The target is a DinB-like domain-containing protein from Mucilaginibacter.

Target sequence: MNIASERRAIDEALNRYRRLIDDISDERFIQTPLNGGWSYAEVYDHVLKATLKASIALERCTNNVCPPTKDGPTLAGYYILLTGSFPPFKVKASPEMEADVKRIDKEEAKNLIVKVRKRIDGIVGTIKNAKPQWRYKHPRMGMLNAGQWLKFIRIHLQHHLKQLERIRESFNRN

Starting binder sequence: MDEEEAKELIKEYGKEKGFSDEEIKVITAFYMKMMKKMQGNPGLKEELKQMSDEELLEALKYFARWKVVKNLKEKRRRERR

This is the structural model for those sequences.
């Protein structure tokens, strides 16, 4: 596992999230796109809070508080970890994240980015303490170890960054 | 299902769906890898038991297509320089 590479990719993604905020008006940030999907605000809320939750799960995998297990990723989990993409095939459960998304403002989004960055910086050094058998459950991906949680954070951030770019394109069509 | 039965099923499925011989080879490799992973992953074993053979093979085709696309991108990079 290449922790330094994953961390660098996370930092790059967070920098793009931060820079993009400066290019968006306050009105546009909370505006629902014409096609009806999530606003910028909702995407920022979802992905940054999900990253904070994932960082907690990652940390539990480093603290010897998780019993060792042979159980591992689901099929969707293996697909995501292998390909760096979310699968196009049906996956049974993913209800909770969609139900709790809020239209945060740009200032809260900026504050969350700072919080996420501090969080990742604070836990990355402990990953070398983690054993592969120390795992914590992801509702969709199954049992992940610390390295796999870090890789998920990177993949998930990059996934939603592409979504933000599509939202940007939808508003720029004249 | 034993190893040889699985290989024949994947070949028949692949021919029916119009997969190339290379794609069938990659799907077979991923299926065998999944069978090994089941031995060390009870949750995966239970998940796969609840899937029909057709559902599993449909999911595995996306692994195969990803791998084929990845191989083509690597070949094009070498041929450019």
């Amino acid at each position: 596992m290449n922790i330094a590479s994953e961390r660098r990719a996370i930092d790059e993604a967070l920098n793009r999230y931060r820079r993009l905020i400066d290019d968006i008006s306050d009105e546009r940030f909370i505006q629902t796109p014409l096609n009806g999907g999530w606003s910028y605000a909702e995407v920022y809320d979802h992905v940054l809070k999900a990253t904070l939750k994932a960082s907690i799960a990652l940390e539990r995998c480093t603290n010897n508080v998780c019993p060792p297990t042979k159980d591992g990723p689901t099929l969707a989990g293996y697909y995501i970890l292998l390909t760096g993409s979310f699968p196009p095939f049906k996956v049974k459960a993913s209800p909770e994240m969609e139900a709790d998304v809020k239209r945060i403002d740009k200032e809260e989004a900026k504050n969350l980015i700072v919080k996420v960055r501090k969080r990742i910086d604070g836990i990355v050094g402990t990953i070398k303490n983690a054993k592969p058998q120390w795992r914590y459950k992801h509702p969709r991906m199954g049992m992940l170890n610390a390295g796999q949680w870090l890789k998920f954070i990177r993949i998930h951030l990059q996934h939603h960054l592409k979504q933000l770019e599509r939202i940007r394109e939808s508003f720029n069509r004249n | 299902m034993d190893e040889e039965e699985a290989k024949e099923l994947i070949k028949e499925y692949g021919k029916e769906k119009g997969f190339s011989d290379e794609e069938i080879k990659v799907i077979t490799a991923f299926y065998m890898k999944m069978m090994k992973k089941m031995q060390g992953n009870p949750g995966l074993k239970e998940e796969l038991k609840q899937m029909s053979d057709e559902e599993l093979l449909e999911a595995l085709k996306y692994f195969a297509r990803w791998k084929v696309v990845k191989n083509l991108k690597e070949k094009r990079r070498r041929e450019r320089r």

All structures and binding effects described here were predicted by computation, not measured in a laboratory.

## Design 1

Next to the starting design, the P42K/F63M variant was predicted to bind far worse. It had no reliable placement on the target. Binder P42 had rested against target D71, while F63, on binder helix 4, had nestled among target L75, Y78, Y79 and L82. Flexible methionine may fill that hydrophobic patch less well than a flat ring, though the lost proline could also have mattered.

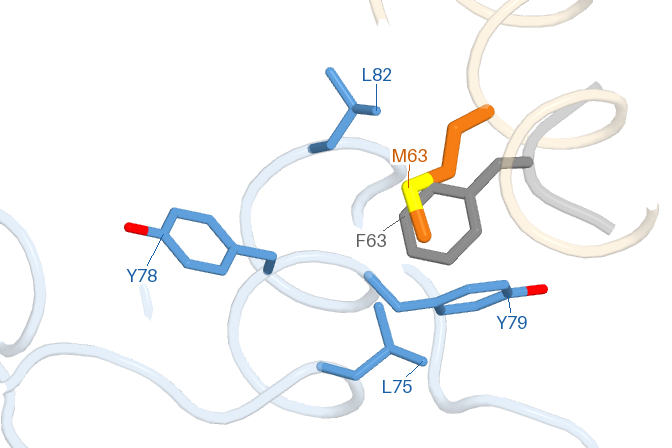
F63M beside target L75, Y78, Y79 and L82, with the old side chain gray, the new one orange and target residues blue. Throughout, dashed lines are the polar contacts of just the one model drawn; the description keeps to bonds found in a majority of the models.

## Design 2

K15R/N41S/F63S made the modelled interaction much weaker, leaving the binding mode uncertain. Binder K15 had made no lasting contact, but loop residue N41 had hydrogen-bonded to the backbone of target G72 and P73. Serine probably fell short of that backbone at 41 and offered little hydrophobic surface at 63.

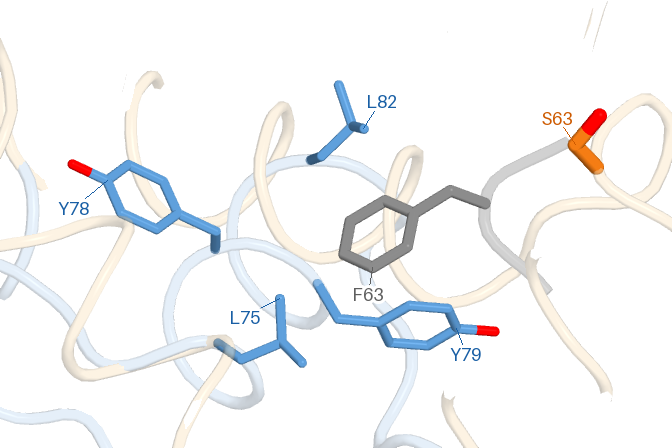
F63S overlaid on the earlier pose, with target L75, Y78, Y79 and L82.

## Design 3

Scoring placed A59D/Y62R far below the starting design in predicted binding, without a dependable pose. On helix 4, A59 had touched target F89, and Y62 had lain against target Y79, P88 and F89. Both mutations brought charge to a surface of rings, where shedding water would presumably be costly.

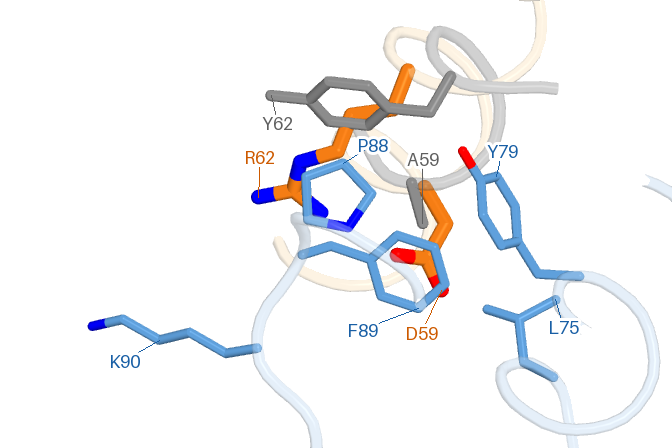
A59D/Y62R overlaid on the earlier pose, with target Y79, P88 and F89.

## Design 4

N41S/K67I/K73I appeared to compromise binding severely in the predictions, and no convincing complex formed. Neither binder lysine had engaged the target steadily. That made the loss of N41's hydrogen bonds the likeliest cause, although the isoleucines might have altered helix 4.

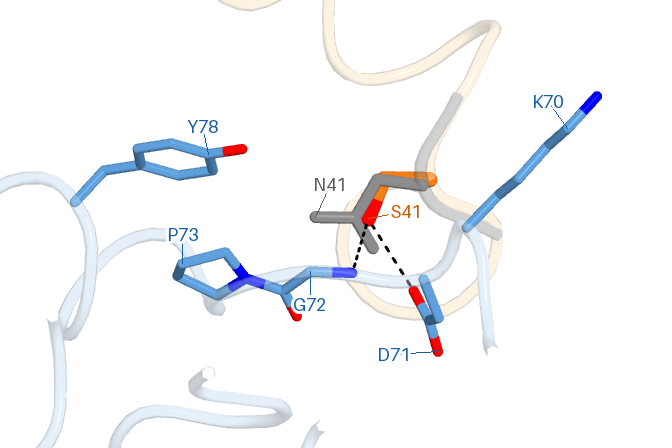
N41S beside target G72, P73 and Y78.

## Design 5

The F30Y/P42A/L44E variant was expected to bind far worse than the starting design, and its position was unresolved. Binder F30 had only grazed target L82, whereas L44, following P42 in helix 3, had sat against target T74, L75 and Y78. A carboxylate in that largely nonpolar niche was the most obvious liability of the three.

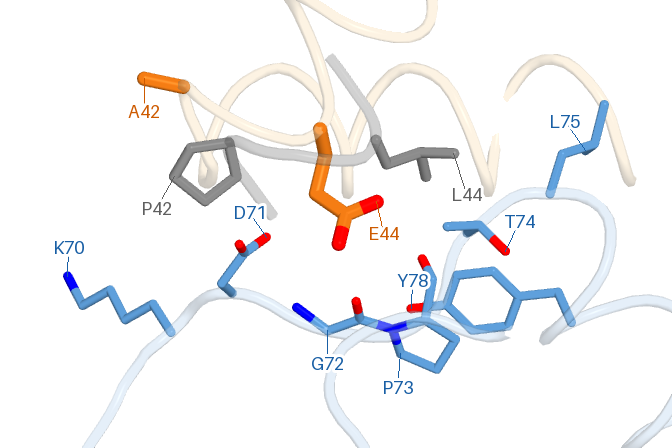
P42A/L44E overlaid on the earlier pose, with target D71, T74, L75 and Y78.

## Design 6

Relative to the starting design, F30E/N41E/P42Y weakened the predicted interaction sharply, with no trustworthy pose. Glutamate lacks the side-chain hydrogen-bond donor that N41 could offer the target backbone. The other mutations put charge near target L82 and bulk near target D71, so any of them could have contributed.

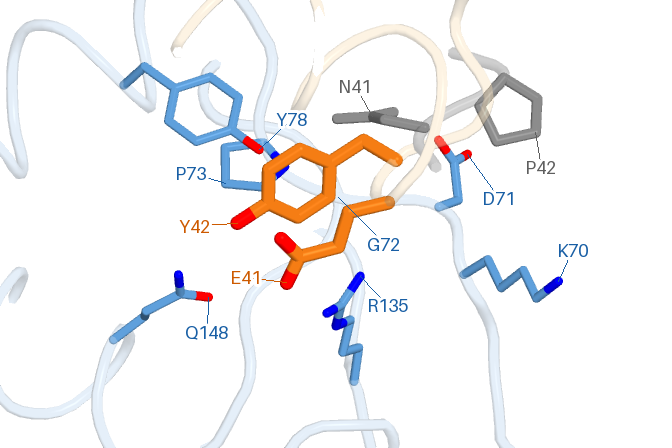
N41E/P42Y overlaid on the earlier pose, with target D71, G72 and P73.

## Design 7

F30D/L44Y/W66L ranked far below the starting design in computed binding and could not be placed reliably. Binder W66 had covered target L82 and T83, a span leucine might not match. Tyrosine may also have crowded the niche that held L44, while aspartate at 30 brought charge toward target L82.

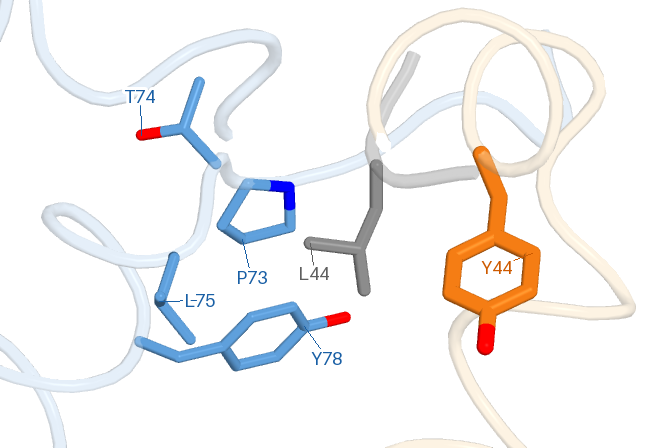
L44Y overlaid on the earlier pose, with target T74, L75 and Y78.

## Design 8

In the predictions, E8K/K25E/M34F appeared to boost binding. On helix 2, M34 had merely brushed target L75, but F34 lay against both L75 and Y78. Binder positions 8 and 25 made no steady contact before or after, so the new ring was the plausible source of the gain, though it was not tested alone. Nearby, binder P42 picked up target K70, and L44 lost target T74. This became the working design.

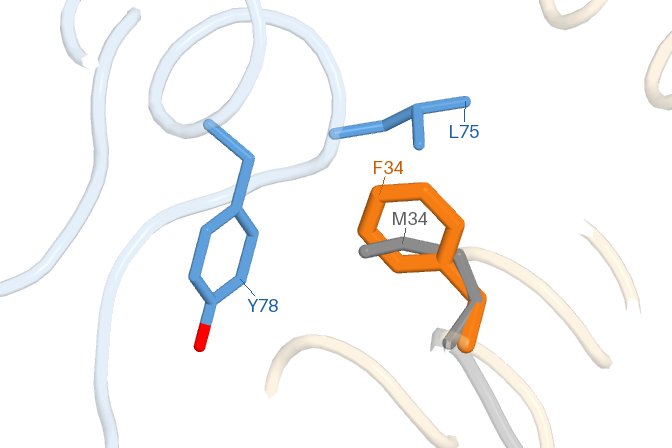
M34F beside target L75 and Y78.

## Design 9

Next to the working design, E47L/L48F/Y62I was predicted to bind far worse, with no settled pose. On helix 3, E47 had touched target T74 and L75 and hydrogen-bonded to the L75 backbone, which a leucine side chain cannot do. The variant also enlarged L48, previously just within reach of target L75, and removed the binder ring facing target P88 and F89.

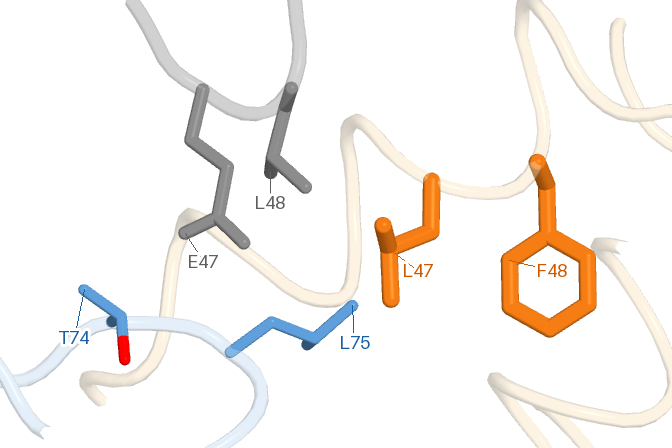
E47L/L48F overlaid on the earlier pose, with target T74 and L75.

## Design 10

L44F/E47D/L48F made the modelled interaction much weaker, and the pose became uncertain. Aspartate kept E47's charge but, being one carbon shorter, may not have reached the backbone of target L75. The two new phenylalanines could also have crowded that same target leucine.

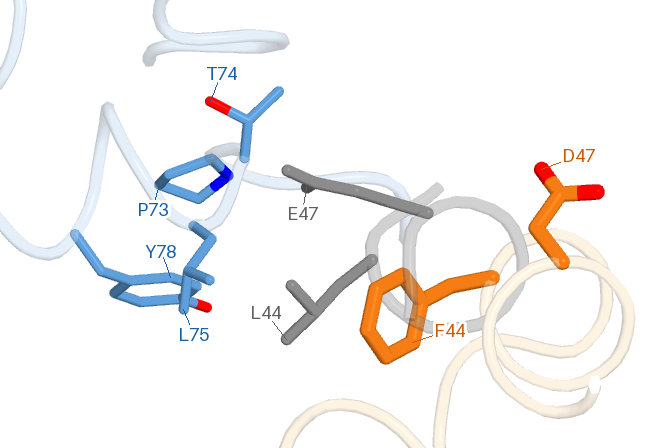
L44F/E47D overlaid on the earlier pose, with target T74, L75 and Y78.

## Design 11

Scoring put N41R/Y62H/F63L far below the working design in predicted binding, without a credible complex. In the working design, N41 also hydrogen-bonded to target Y78, and F63 reached target F89. Arginine was probably too long to reproduce asparagine's geometry, while histidine and leucine offered less surface to the target's rings.

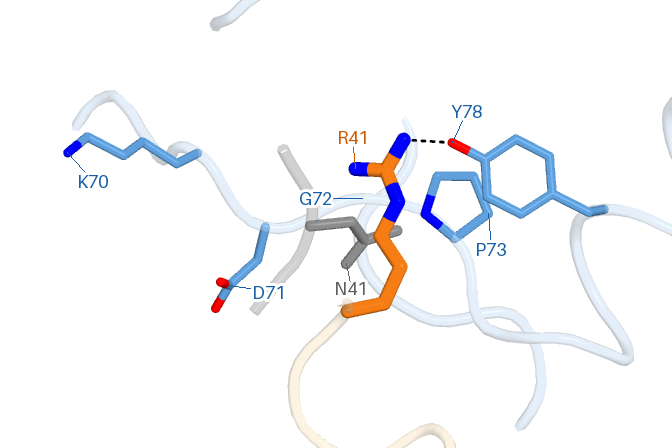
N41R beside target G72, P73 and Y78.

## Design 12

L56Y/Y62F/W66Y appeared to compromise computed binding badly, leaving no reliable pose. Binder L56 had only skimmed target L75 and may have lacked room for a ring. Positions 62 and 66 stayed aromatic, but one lost a hydroxyl and the other shrank. The old contacts did not reveal which change mattered.

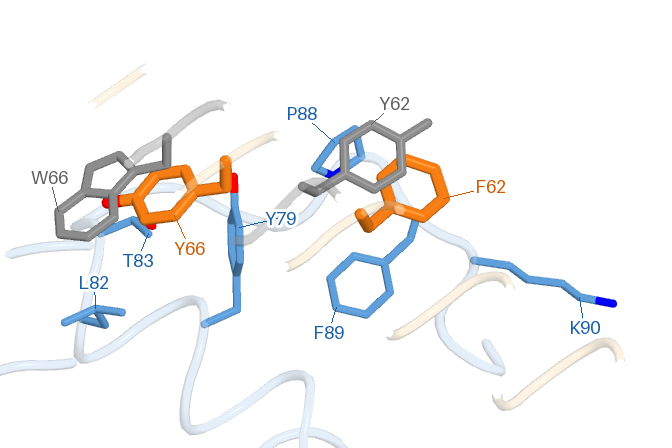
Y62F/W66Y overlaid on the earlier pose, with target L82, T83, P88 and F89.

## Design 13

The N41S/K67R variant was expected to bind far worse than the working design, and its placement was doubtful. K67R conserved the charge at a position without steady target contact. Although N41S was not isolated, this was the clearest hint that the interface relied on asparagine's hydrogen bonds to target G72, P73 and Y78.

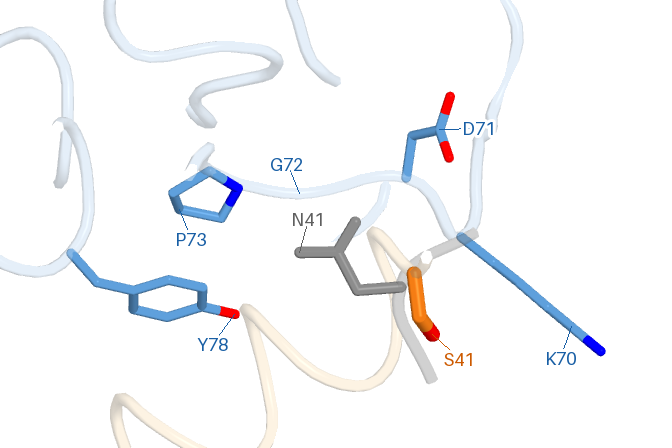
N41S overlaid on the earlier pose, with target G72, P73 and Y78.

## Design 14

Relative to the working design, I27L/K61M made the predicted interaction stronger. Neither position, on helices 2 and 4 respectively, touched the target steadily before or after. Binder L44 regained target T74, while N41 lost its bond to target Y78. These shifts did not clearly explain the gain, which may have come from packing within the binder. Both mutations joined the working design.

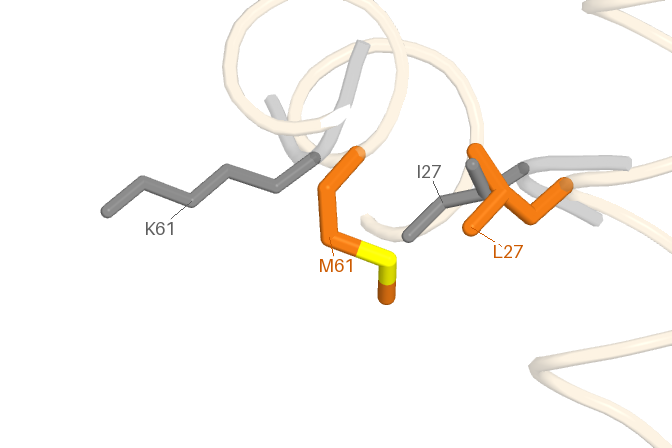
I27L/K61M, with no target residue close enough to be drawn.

## Design 15

F34Q/K37W/E47D fell far below the working design in modelled binding, with no dependable pose. Binder F34 had contacted target L75 and Y78, and K37 had leaned on Y78. A polar amide at 34 and a bulky indole at 37 plausibly disturbed that arrangement, while aspartate again shortened the side chain bonded to the target L75 backbone.

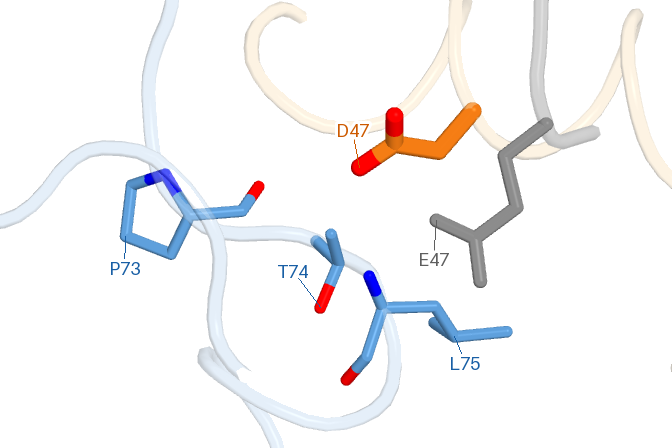
E47D beside target P73, T74 and L75.

## Design 16

By the predictions, N41S/L44M/Y62K appeared to compromise binding heavily, and no convincing pose emerged. Besides shortening N41, it replaced the binder side chains facing target T74, L75 and Y78 and target Y79, P88 and F89 with more flexible ones. Methionine preserved hydrophobicity, but the effects could not be separated.

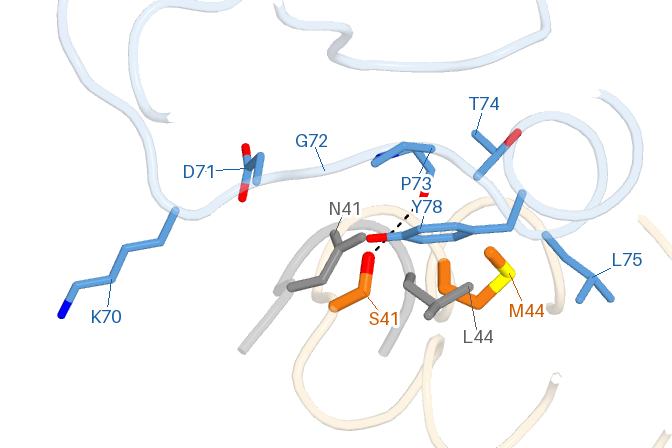
N41S/L44M beside target G72, P73, T74, L75 and Y78.

## Design 17

Next to the working design, L48V/A59Y was predicted to bind far worse. Yet where A59 had touched only target F89, Y59 also reached target L75, A76 and Y79 and hydrogen-bonded to the A76 backbone. Binder N41 regained its bond to target Y78, while V48 lost the slight contact with target L75 and F34 lost Y78. The contacts did not readily explain so large a drop; perhaps the tyrosine wedged the surfaces out of register, or valine loosened the binder's core.

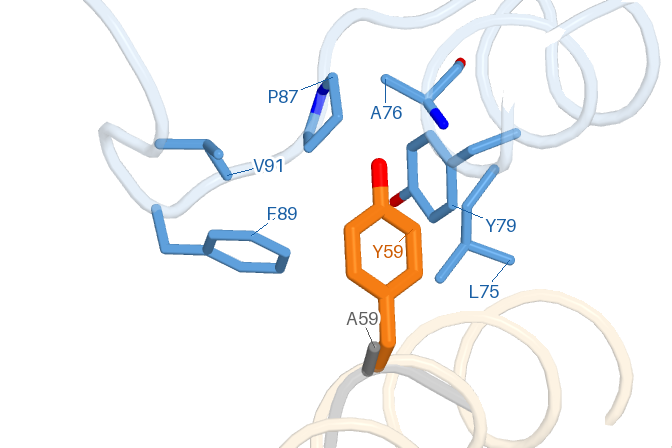
A59Y beside target L75, A76, Y79 and F89.

## What this target wants

Design 14 was the best overall, carrying E8K/K25E/I27L/M34F/K61M. It was predicted to bind far better than the starting design, with a confidently modelled interface.

Final binder sequence: MDEEEAKKLIKEYGKEKGFSDEEIEVLTAFYMKFMKKMQGNPGLKEELKQMSDEELLEALMYFARWKVVKNLKEKRRRERR

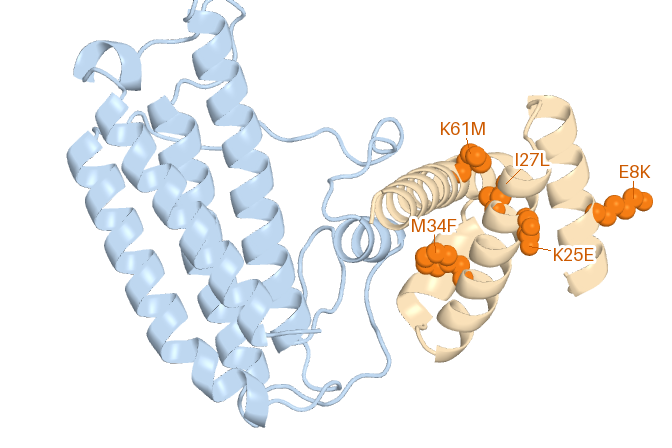
The final complex, with the target pale blue, the binder pale orange and side chains that differ from the start as orange spheres.

The predictions favored hydrophobic cover for target L75, Y78, Y79, L82 and F89. In the binder, that meant phenylalanine at 34 and 63, leucine at 44, tyrosine at 62, tryptophan at 66 and a small alanine at 59, with F30, K37 and M51 contributing around them.

Along the target's K70–L75 stretch, they favored precise polar contacts: binder N41 to the G72 and P73 backbone, E47 to the L75 backbone, and the G43 backbone to D71, with P42 against K70.

The predictions argued against charge on the hydrophobic patch, smaller replacements for the aromatics, extra bulk at 44 or 59, and changes of length at 41 or 47. Because every design combined mutations, these preferences remain inferences. Both predicted gains left the main starting contact residues unchanged, altering only positions at the rim of the interface or away from it.